Minibinder substitutions against a Paenibacillaceae CheW-like protein

The target is a CheW-like domain-containing protein from Paenibacillaceae.

Target sequence: MTAPQQIQQLVTFRIETEEFGLPIADVYEIIFVPAITPISQAPKSIVGVINLRGEVIPVVDLRIQFLKEPVKSKKQRIMITRFQERAIGLLVDEVKEVLRIDENSLEPVPDTLVTAQTAYMRAICKMDHRLIVLLHLEHLIDIMEMNSIIREIDHKEENVL

Starting minibinder sequence: NEEQRKLVEKLAKGLKEWAKRLKSRGYSNEQIRRVPKMLLKLIVVDFKKEGMPIEELIKRFSEIAKQYQ

In silico complex, binder last:
């Protein structure tokens, strides 16, 4: 039994000054940013929902800003990503390119750095002077869904009182 | 609390080990210094929701980044 040498393709994108990637198979569609319907009391990372041809898709912004407001970009896009039948839209500052990579360009996140909070980070890819964070879409969706469930429970309990 | 302190130590140790591996794989000091910053951007929101000691995590990650000036 031998596995062939694999070359993966990433869709790369920028959020603020950092570059990220997802396997091309995870990216279904890249759209201009439509009107986004806000969700009351949503977690900071959830911008709202959009209606894409009848499907309601949550939109997530991965920017972590404690003391800064988001910087708008004219190149903003939403990447529609899917794992099985579960979907999220990623609000990004720029979709850059499809990049071919190989195993030797990947540096996996070491086990000692893997936690529940880091599970959606898969590896770093080095390309020339670029550092690209490869994401685990399934884990990212799992975390976003768990956060939504926890917030809904907290909101419901407060309203009953 | 003690569980939170252990998690911060695990992350700091893991980052230190990863930085050493990246250096041995030919990454420049400038590239290595960016890794703590990128990780913080990805994890701090969830840590804040869980009441984790974010300031201590930032301090530890910054100390590691300074080793690669």
């Amino acid at each position: 039994m031998t596995a062939p040498q694999q070359i993966q393709q990433l869709v790369t994108f920028r959020i603020e000054t950092e570059e990220f990637g997802l396997p091309i198979a995870d990216v279904y569609e890249i759209i201009f940013v439509p009107a986004i319907t806000p969700i009351s009391q949503a977690p900071k990372s959830i911008v709202g929902v959009i209606n894409l041809r009848g499907e309601v898709i949550p939109v997530v912004d991965l920017r972590i800003q404690f003391l800064k407001e988001p910087v708008k970009s004219k190149k903003q896009r939403i990447m529609i990503t899917r794992f099985q039948e579960r979907a999220i839209g990623l609000l990004v500052d720029e979709v850059k390119e499809v990049l071919r990579i190989d195993e030797n360009s990947l540096e996996p996140v070491p086990d000692t750095l893997v936690t529940a909070q880091t599970a959606y980070m898969r590896a770093i890819c080095k390309m020339d002077h670029r550092l690209i964070v490869l994401l685990h879409l399934e884990h990212l969706i799992d975390i976003m869904e768990m956060n939504s469930i926890i917030r809904e429970i907290d909101h419901k309990e407060e309203n009953v009182l | 609390n003690e569980e939170q302190r252990k998690l911060v130590e695990k992350l700091a140790k893991g980052l230190k080990e990863w930085a050493k591996r990246l250096k041995s794989r030919g990454y420049s000091n400038e590239q290595i210094r960016r890794v703590p910053k990128m990780l913080l951007k990805l994890i701090v929101v969830d840590f804040k929701k869980e009441g984790m000691p974010i300031e201590e995590l930032i301090k530890r990650f910054s100390e590691i980044a300074k080793q690669y000036q």

All structures and changes in binding described here come from computation, not from measurement.

Step 1 makes two substitutions in the starting binder, L to R at position 15 and G to D at position 26. L15, in helix 1, grazes target L113, and G26, in the following loop, makes a backbone hydrogen bond to target K126. When the pair is modeled, the complex is strongly destabilized. No reliable pose emerges, so the cause is uncertain: a charge beside a leucine or the loss of a flexible loop glycine could each be costly. The starting design remains the template, meaning the best design so far, on which the next step is made.

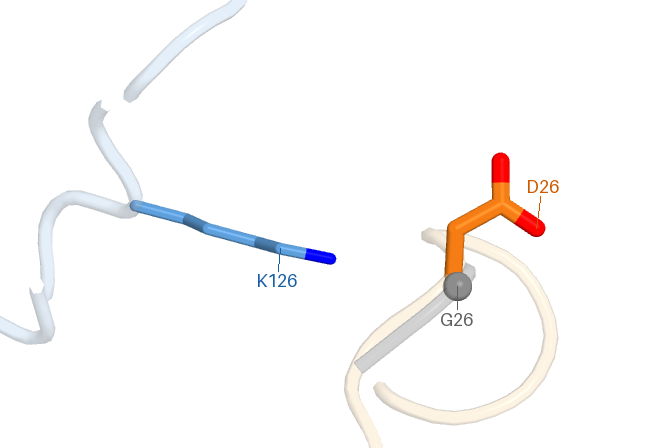
G to D at position 26 near target K126, with the old side chain in gray, the new one in orange and target residues in blue. Here and below, any dashes link polar atoms that lie close in one sampled model; the description keeps to bonds found in a majority of the models.

Step 2 is R to K at position 21 in helix 1, where the arginine forms a salt bridge with target E107. For this variant, we'd expect binding on par with the template's. The lysine keeps the bridge and also lies against E107, which suggests that either positive side chain serves here. The template is unchanged.

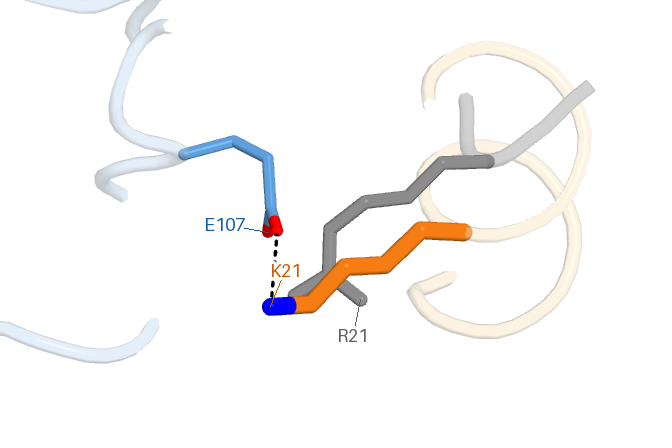
R to K at position 21, with target E107.

Step 3 is L to V at position 42 in helix 2. The leucine rests on target F20, Y120 and M121, and its backbone hydrogen-bonds to Y120. The binder carrying valine is predicted to roughly match the template. The shorter side chain no longer reaches F20 but keeps the other contacts, so the leucine's full reach seems dispensable. Valine is not carried forward.

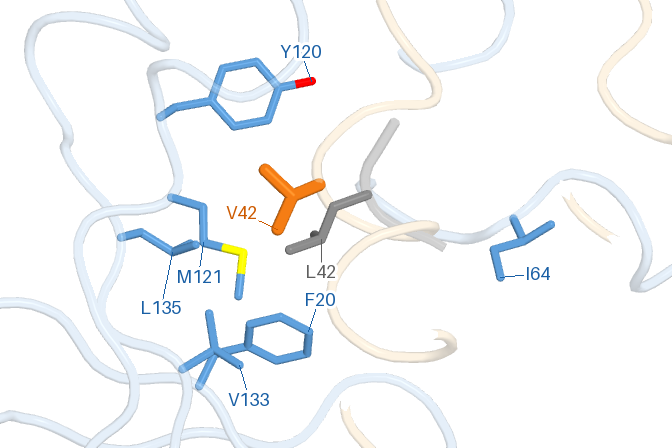
L to V at position 42, with target F20, Y120, M121 and nearby residues.

Step 4 is Q to M at position 31 in helix 2. The glutamine hydrogen-bonds to the backbone of target D128 and touches target L131. When this substitution is modeled, the complex is stabilized. The methionine gives up the hydrogen bond and settles against target K126, H129 and L131, while binder R34 trades its salt bridge with target E18 for a hydrogen bond to the H129 backbone. A flexible nonpolar chain probably fits this patch better than an amide does. The M31 variant becomes the template.

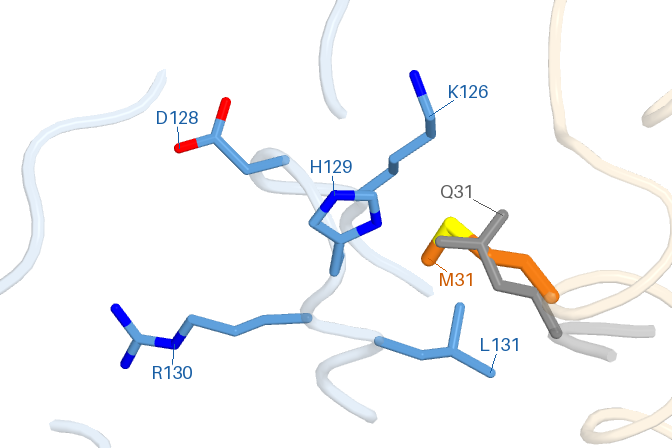
Q to M at position 31, with target K126, D128, H129, R130 and L131.

Step 5 is M to N at position 31, replacing the methionine that lies against target K126, H129 and L131. We'd expect this variant to bind far more weakly than the template. The asparagine only brushes H129 and L131, and binder R21 loses its salt bridge with target E107. Asparagine is probably too short and polar to cover the patch, and M31 stays.

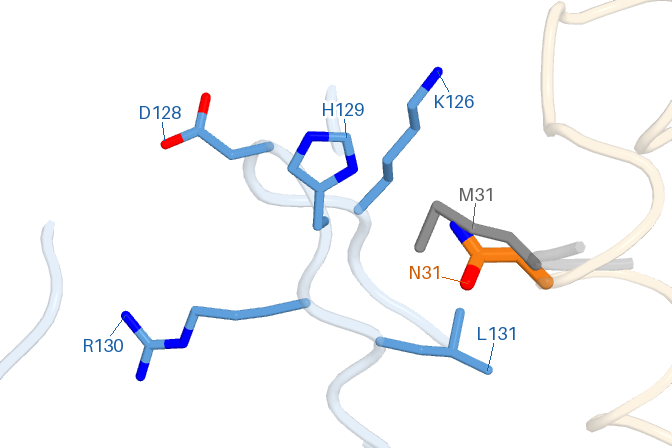
M to N at position 31, with target K126, H129, L131 and nearby residues.

Step 6 combines L to I at position 22 with L to D at position 39. L22, in helix 1, contacts target E107 and I124, and L39, in helix 2, contacts target M121. The doubly substituted binder is predicted to fall far short of the template. Its placement on the target is too uncertain to read contacts from. Burying a carboxylate against methionine is a plausible cause, though the branched isoleucine may also fit poorly. Both leucines stay.

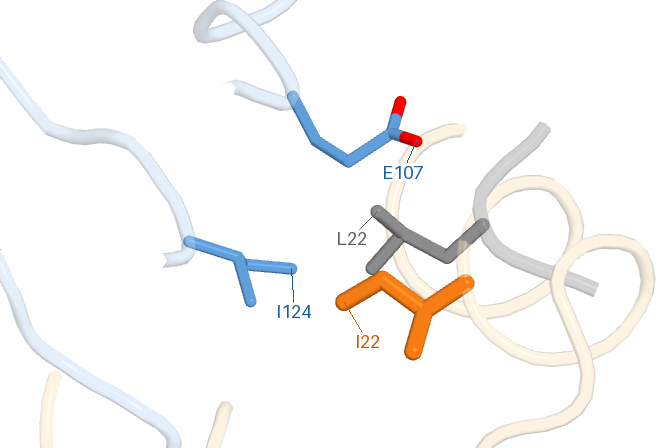
L to I at position 22, with target E107 and I124.

Step 7 changes helix 1 twice, with L to V at position 15 and R to D at position 25. L15 has only glancing contact with target L113. R25 lies along target E107, forms a salt bridge with it and hydrogen-bonds to the backbone of target N104. Modeling the pair gives a much less stable complex. V15 still grazes L113, while D25 finds a salt bridge with target K126 but puts its negative charge close to E107. That repulsion is a likely contributor, although the valine's share cannot be separated out. Neither substitution is kept.

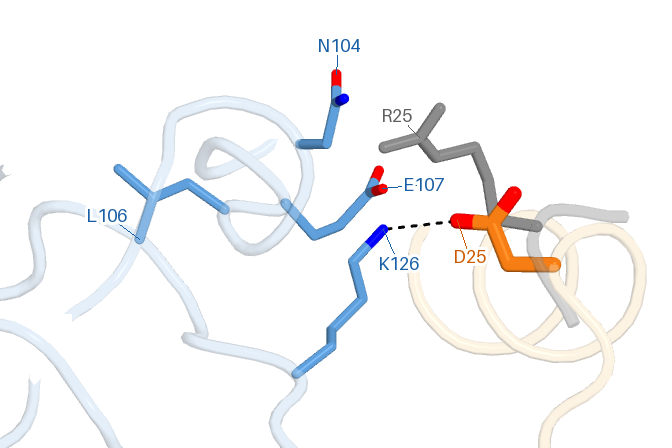
R to D at position 25, with target N104, L106, E107 and K126.

Step 8 is D to H at position 46 in helix 2, where the aspartate just reaches target Q65 and Q117. For the histidine variant, expected binding is about equal to the template's. The ring rests on Q117 and binder K10 picks up contact with target T115, apparently to little net effect. The template keeps D46.

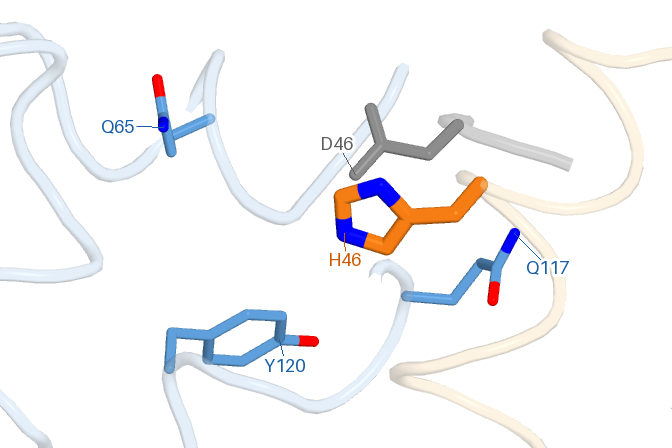
D to H at position 46, with target Q65, Q117 and Y120.

Step 9 is L to G at position 42. In the current template, this leucine contacts target F20, F66, Y120 and M121, with a backbone hydrogen bond to Y120. The binder carrying glycine is predicted to outperform the template. G42 only skims target Q117 and Y120, and the binder shifts on the target: its Y27 gains contact with target C125 and L131, and its R34 regains the salt bridge with target E18. Removing the side chain may let the binder settle into a better overall position, a gain that merely shortening it to valine did not bring. The G42 variant becomes the template.

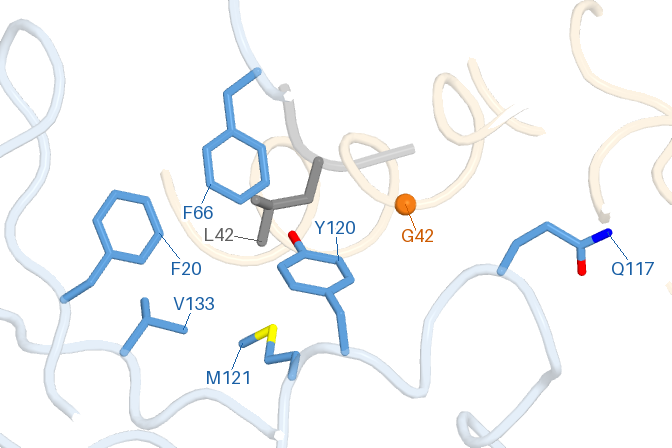
L to G at position 42, with target F20, F66, Q117, Y120, M121 and V133.

Step 10 is L to G at position 15, where the leucine lightly touches target L113. When this substitution is modeled, the complex is destabilized. The glycine is also in marginal contact with L113, so the contacts do not explain the loss. Glycine may weaken helix 1 or leave a gap in the binder's own core. L15 is retained.

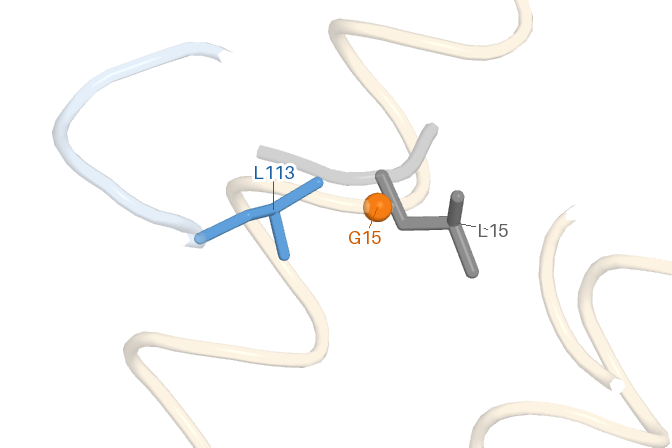
L to G at position 15, with target L113.

Step 11 pairs Y to F at position 27 with D to Y at position 46. Y27, in the loop, spreads over target E107, I124, C125, K126 and L131, while D46 has no persistent partner in this pose. We'd expect weaker binding from this variant than from the template. F27 keeps those contacts except the one with C125, and Y46 finds no lasting partner. Binder M31 and M38 lose touch with target L131 and M121, respectively. This step alone cannot say which substitution is responsible, and the pair is dropped.

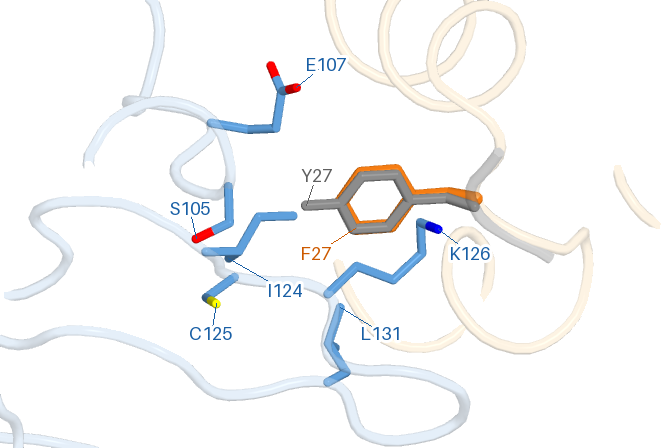
Y to F at position 27, with target E107, I124, C125, K126, L131 and nearby S105.

Step 12 is M to E at position 31, where the methionine covers target K126, H129 and L131. The binder carrying glutamate is predicted to underperform the template. E31 lies against K126 and forms a salt bridge with it, but leaves H129 and L131. The new charge pair evidently does not repay the lost nonpolar contact, so M31 stays.

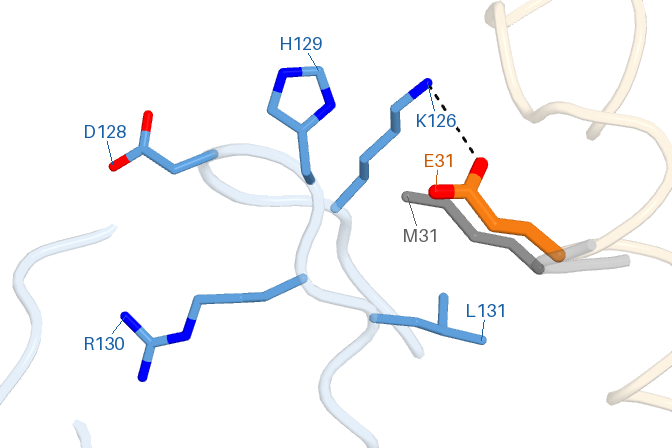
M to E at position 31, with target K126, H129, L131 and nearby residues.

Step 13 is K to R at position 48, a helix 2 residue with no regular contact on the target. When arginine is modeled here, the complex is essentially unaffected. It does not engage the target either, which fits a conservative change outside the contact surface. The template is unchanged.

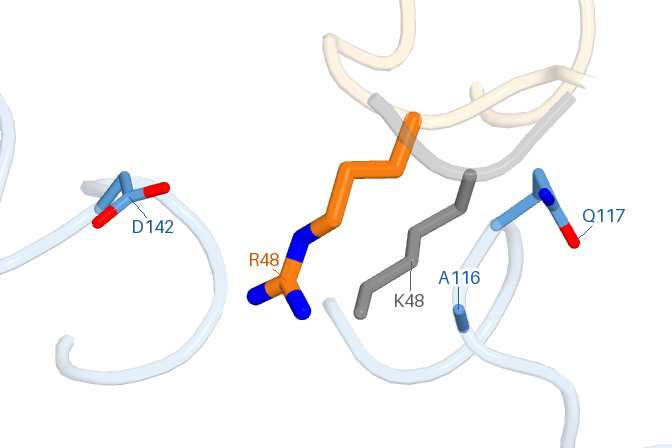
K to R at position 48, with target A116, Q117 and D142.

Step 14 is L to K at position 39. The leucine now sits among target L113, T118 and M121. For the lysine variant, we'd expect much weaker binding than the template's. K39 hydrogen-bonds to the backbones of L113 and T118 and to the T118 side chain, but it loses M121, as does binder M38. Those hydrogen bonds probably cannot offset placing a charge in a largely nonpolar site, a reading that also fits the aspartate in step 6. L39 stays.

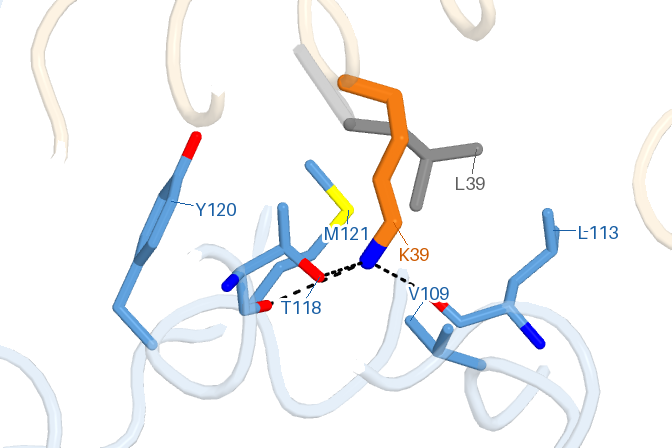
L to K at position 39, with target V109, L113, T118, Y120 and M121.

Step 15 is M to R at position 31, again replacing the contact with target K126, H129 and L131. The arginine-bearing binder is predicted to do far worse than the template. The model gives no dependable pose. A bulky positive side chain may be both crowded and repelled near target K126 and R130. Methionine is kept.

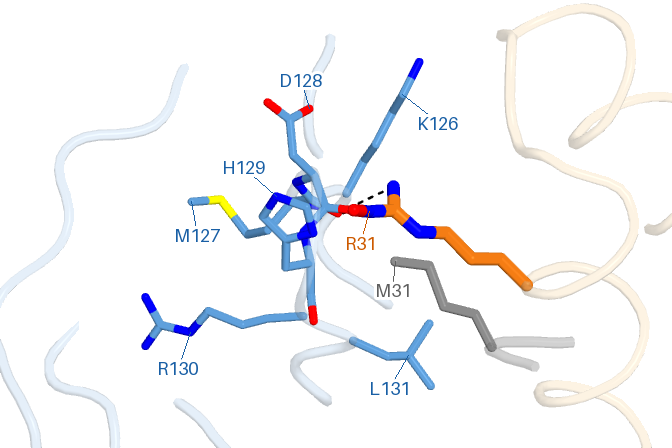
M to R at position 31, with target K126, H129, R130, L131 and nearby residues.

Step 16 combines Y to F at position 27 with I to T at position 54. Y27 contacts target E107, I124, C125, K126 and L131, whereas I54, in helix 3, makes no sustained contact with the target. When the pair is modeled, the complex is stabilized. F27 keeps all of the tyrosine's partners, and T54 stays clear of the target. Binder L15, W18 and M31 gain contact with target L113, P108 and R130, respectively. The tyrosine hydroxyl seems unnecessary, but neither substitution can be given the credit, especially as F27 was also part of the weaker prediction in step 11. Both enter the template.

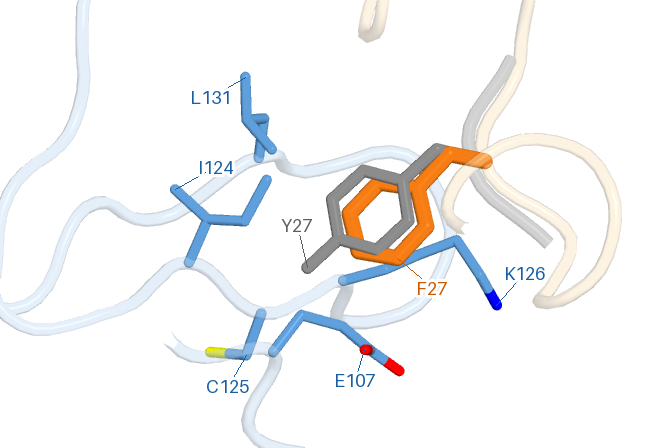
Y to F at position 27, with the old binder laid onto the new pose and target E107, I124, C125, K126 and L131 drawn.

Step 17 is L to H at position 11 in helix 1, where the leucine makes slight contact with target T112 and L113. We'd expect this variant to bind about as well as the template. The histidine hydrogen-bonds to the T112 backbone, so this edge of the interface appears to tolerate a polar residue without rewarding it. L11 remains.

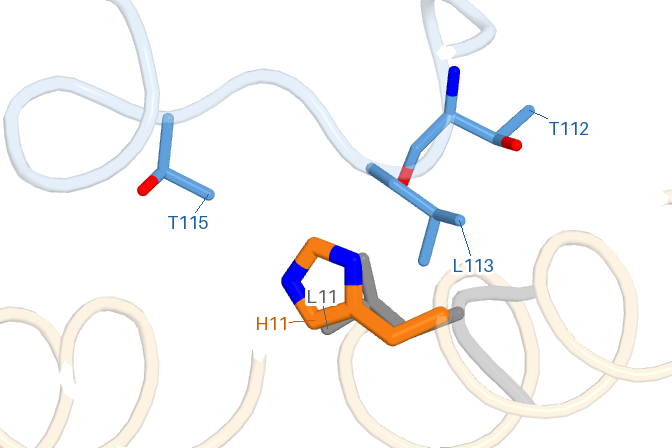
L to H at position 11, with target T112, L113 and T115.

Step 18 is D to Y at position 46. In the current template, the aspartate hydrogen-bonds to target T115 and to the backbone of target Q117, and also rests against Q117. The binder carrying tyrosine is predicted to underperform the template by a wide margin. Y46 touches Q117 but makes neither hydrogen bond, and binder L15 and L39 lose contact with target L113. A small hydrogen-bond acceptor seems to suit this target loop better than a large ring. Histidine was tolerated in step 8, but D46 lacked these bonds then. It also lacked them in step 11, so any harm from tyrosine there may have come from its bulk. D46 stays.

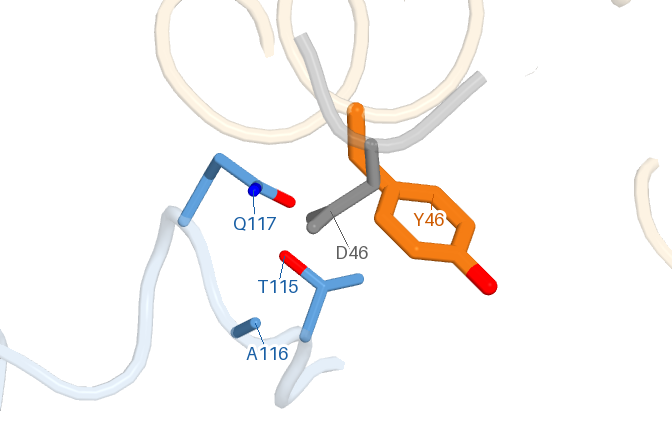
D to Y at position 46, with target T115, A116 and Q117.

Step 19 combines V to K at position 45 with D to Y at position 46. V45, in helix 2, leans on target Q117, and D46 holds its hydrogen bonds to target T115 and Q117. Modeling both substitutions destabilizes the complex sharply. K45 hydrogen-bonds to target Q65, while Y46 again keeps only its contact with Q117. Tyrosine alone gives a large predicted loss, so the lysine does not rescue it, and the lysine's own effect is unknown. Neither is adopted.

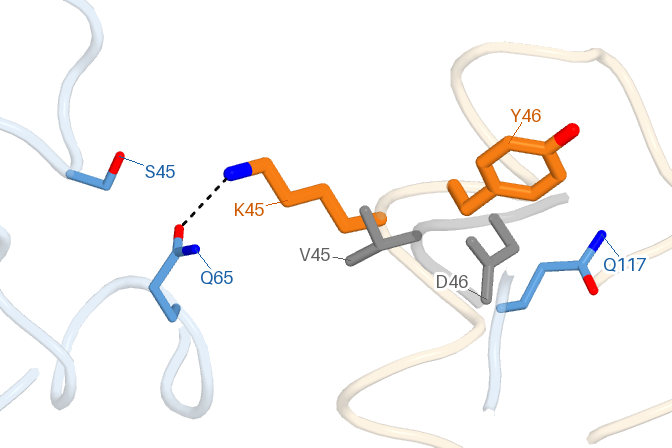
V to K at position 45 and D to Y at position 46, with the old binder laid onto the new pose and target S45, Q65 and Q117 drawn.

The best design overall is the template from step 16. It carries Y to F at position 27, Q to M at position 31, L to G at position 42 and I to T at position 54. It is predicted to bind far better than the starting design, and its interface is modeled with confidence.

Final minibinder sequence: NEEQRKLVEKLAKGLKEWAKRLKSRGFSNEMIRRVPKMLLKGIVVDFKKEGMPTEELIKRFSEIAKQYQ

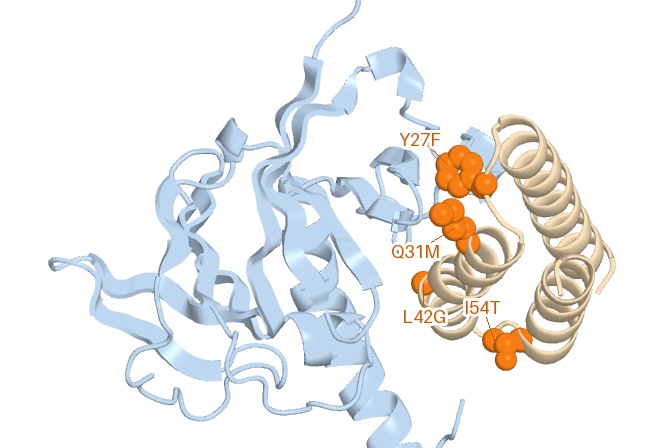
The final complex, with the target in pale blue, the binder in pale orange and side chains that differ from the start as orange spheres.

The predictions favor a binder with a nonpolar center and charged or polar contacts around it. Binder F27 and M31 together cover the target from I124 to K126 and from H129 to L131. Position 27 holds an aromatic ring throughout, and at position 31 methionine is preferred to glutamine and glutamate, and strongly preferred to asparagine and arginine. Binder L39 sits among target L113, T118 and M121, where charge is best avoided even if it brings hydrogen bonds. Binder W18, against target P108 to P110, L113 and I124, and binder M38, against target M121 and V133, extend this center, though neither was varied. Binder L22 adds contact with target I124, and leucine is favored over glycine at position 15.

Around that center, the predictions favor positive side chains facing target E107: arginine or lysine at position 21 and, on less direct evidence, arginine rather than aspartate at position 25. Binder R34, also never varied, pairs with target E18. Glycine is the favored residue at position 42, apparently because it lets the binder reseat. In the final pose, position 46 favors an aspartate that hydrogen-bonds to target T115 and Q117, and tyrosine there is to be avoided. Positions 11 and 48 show little preference among the residues tried.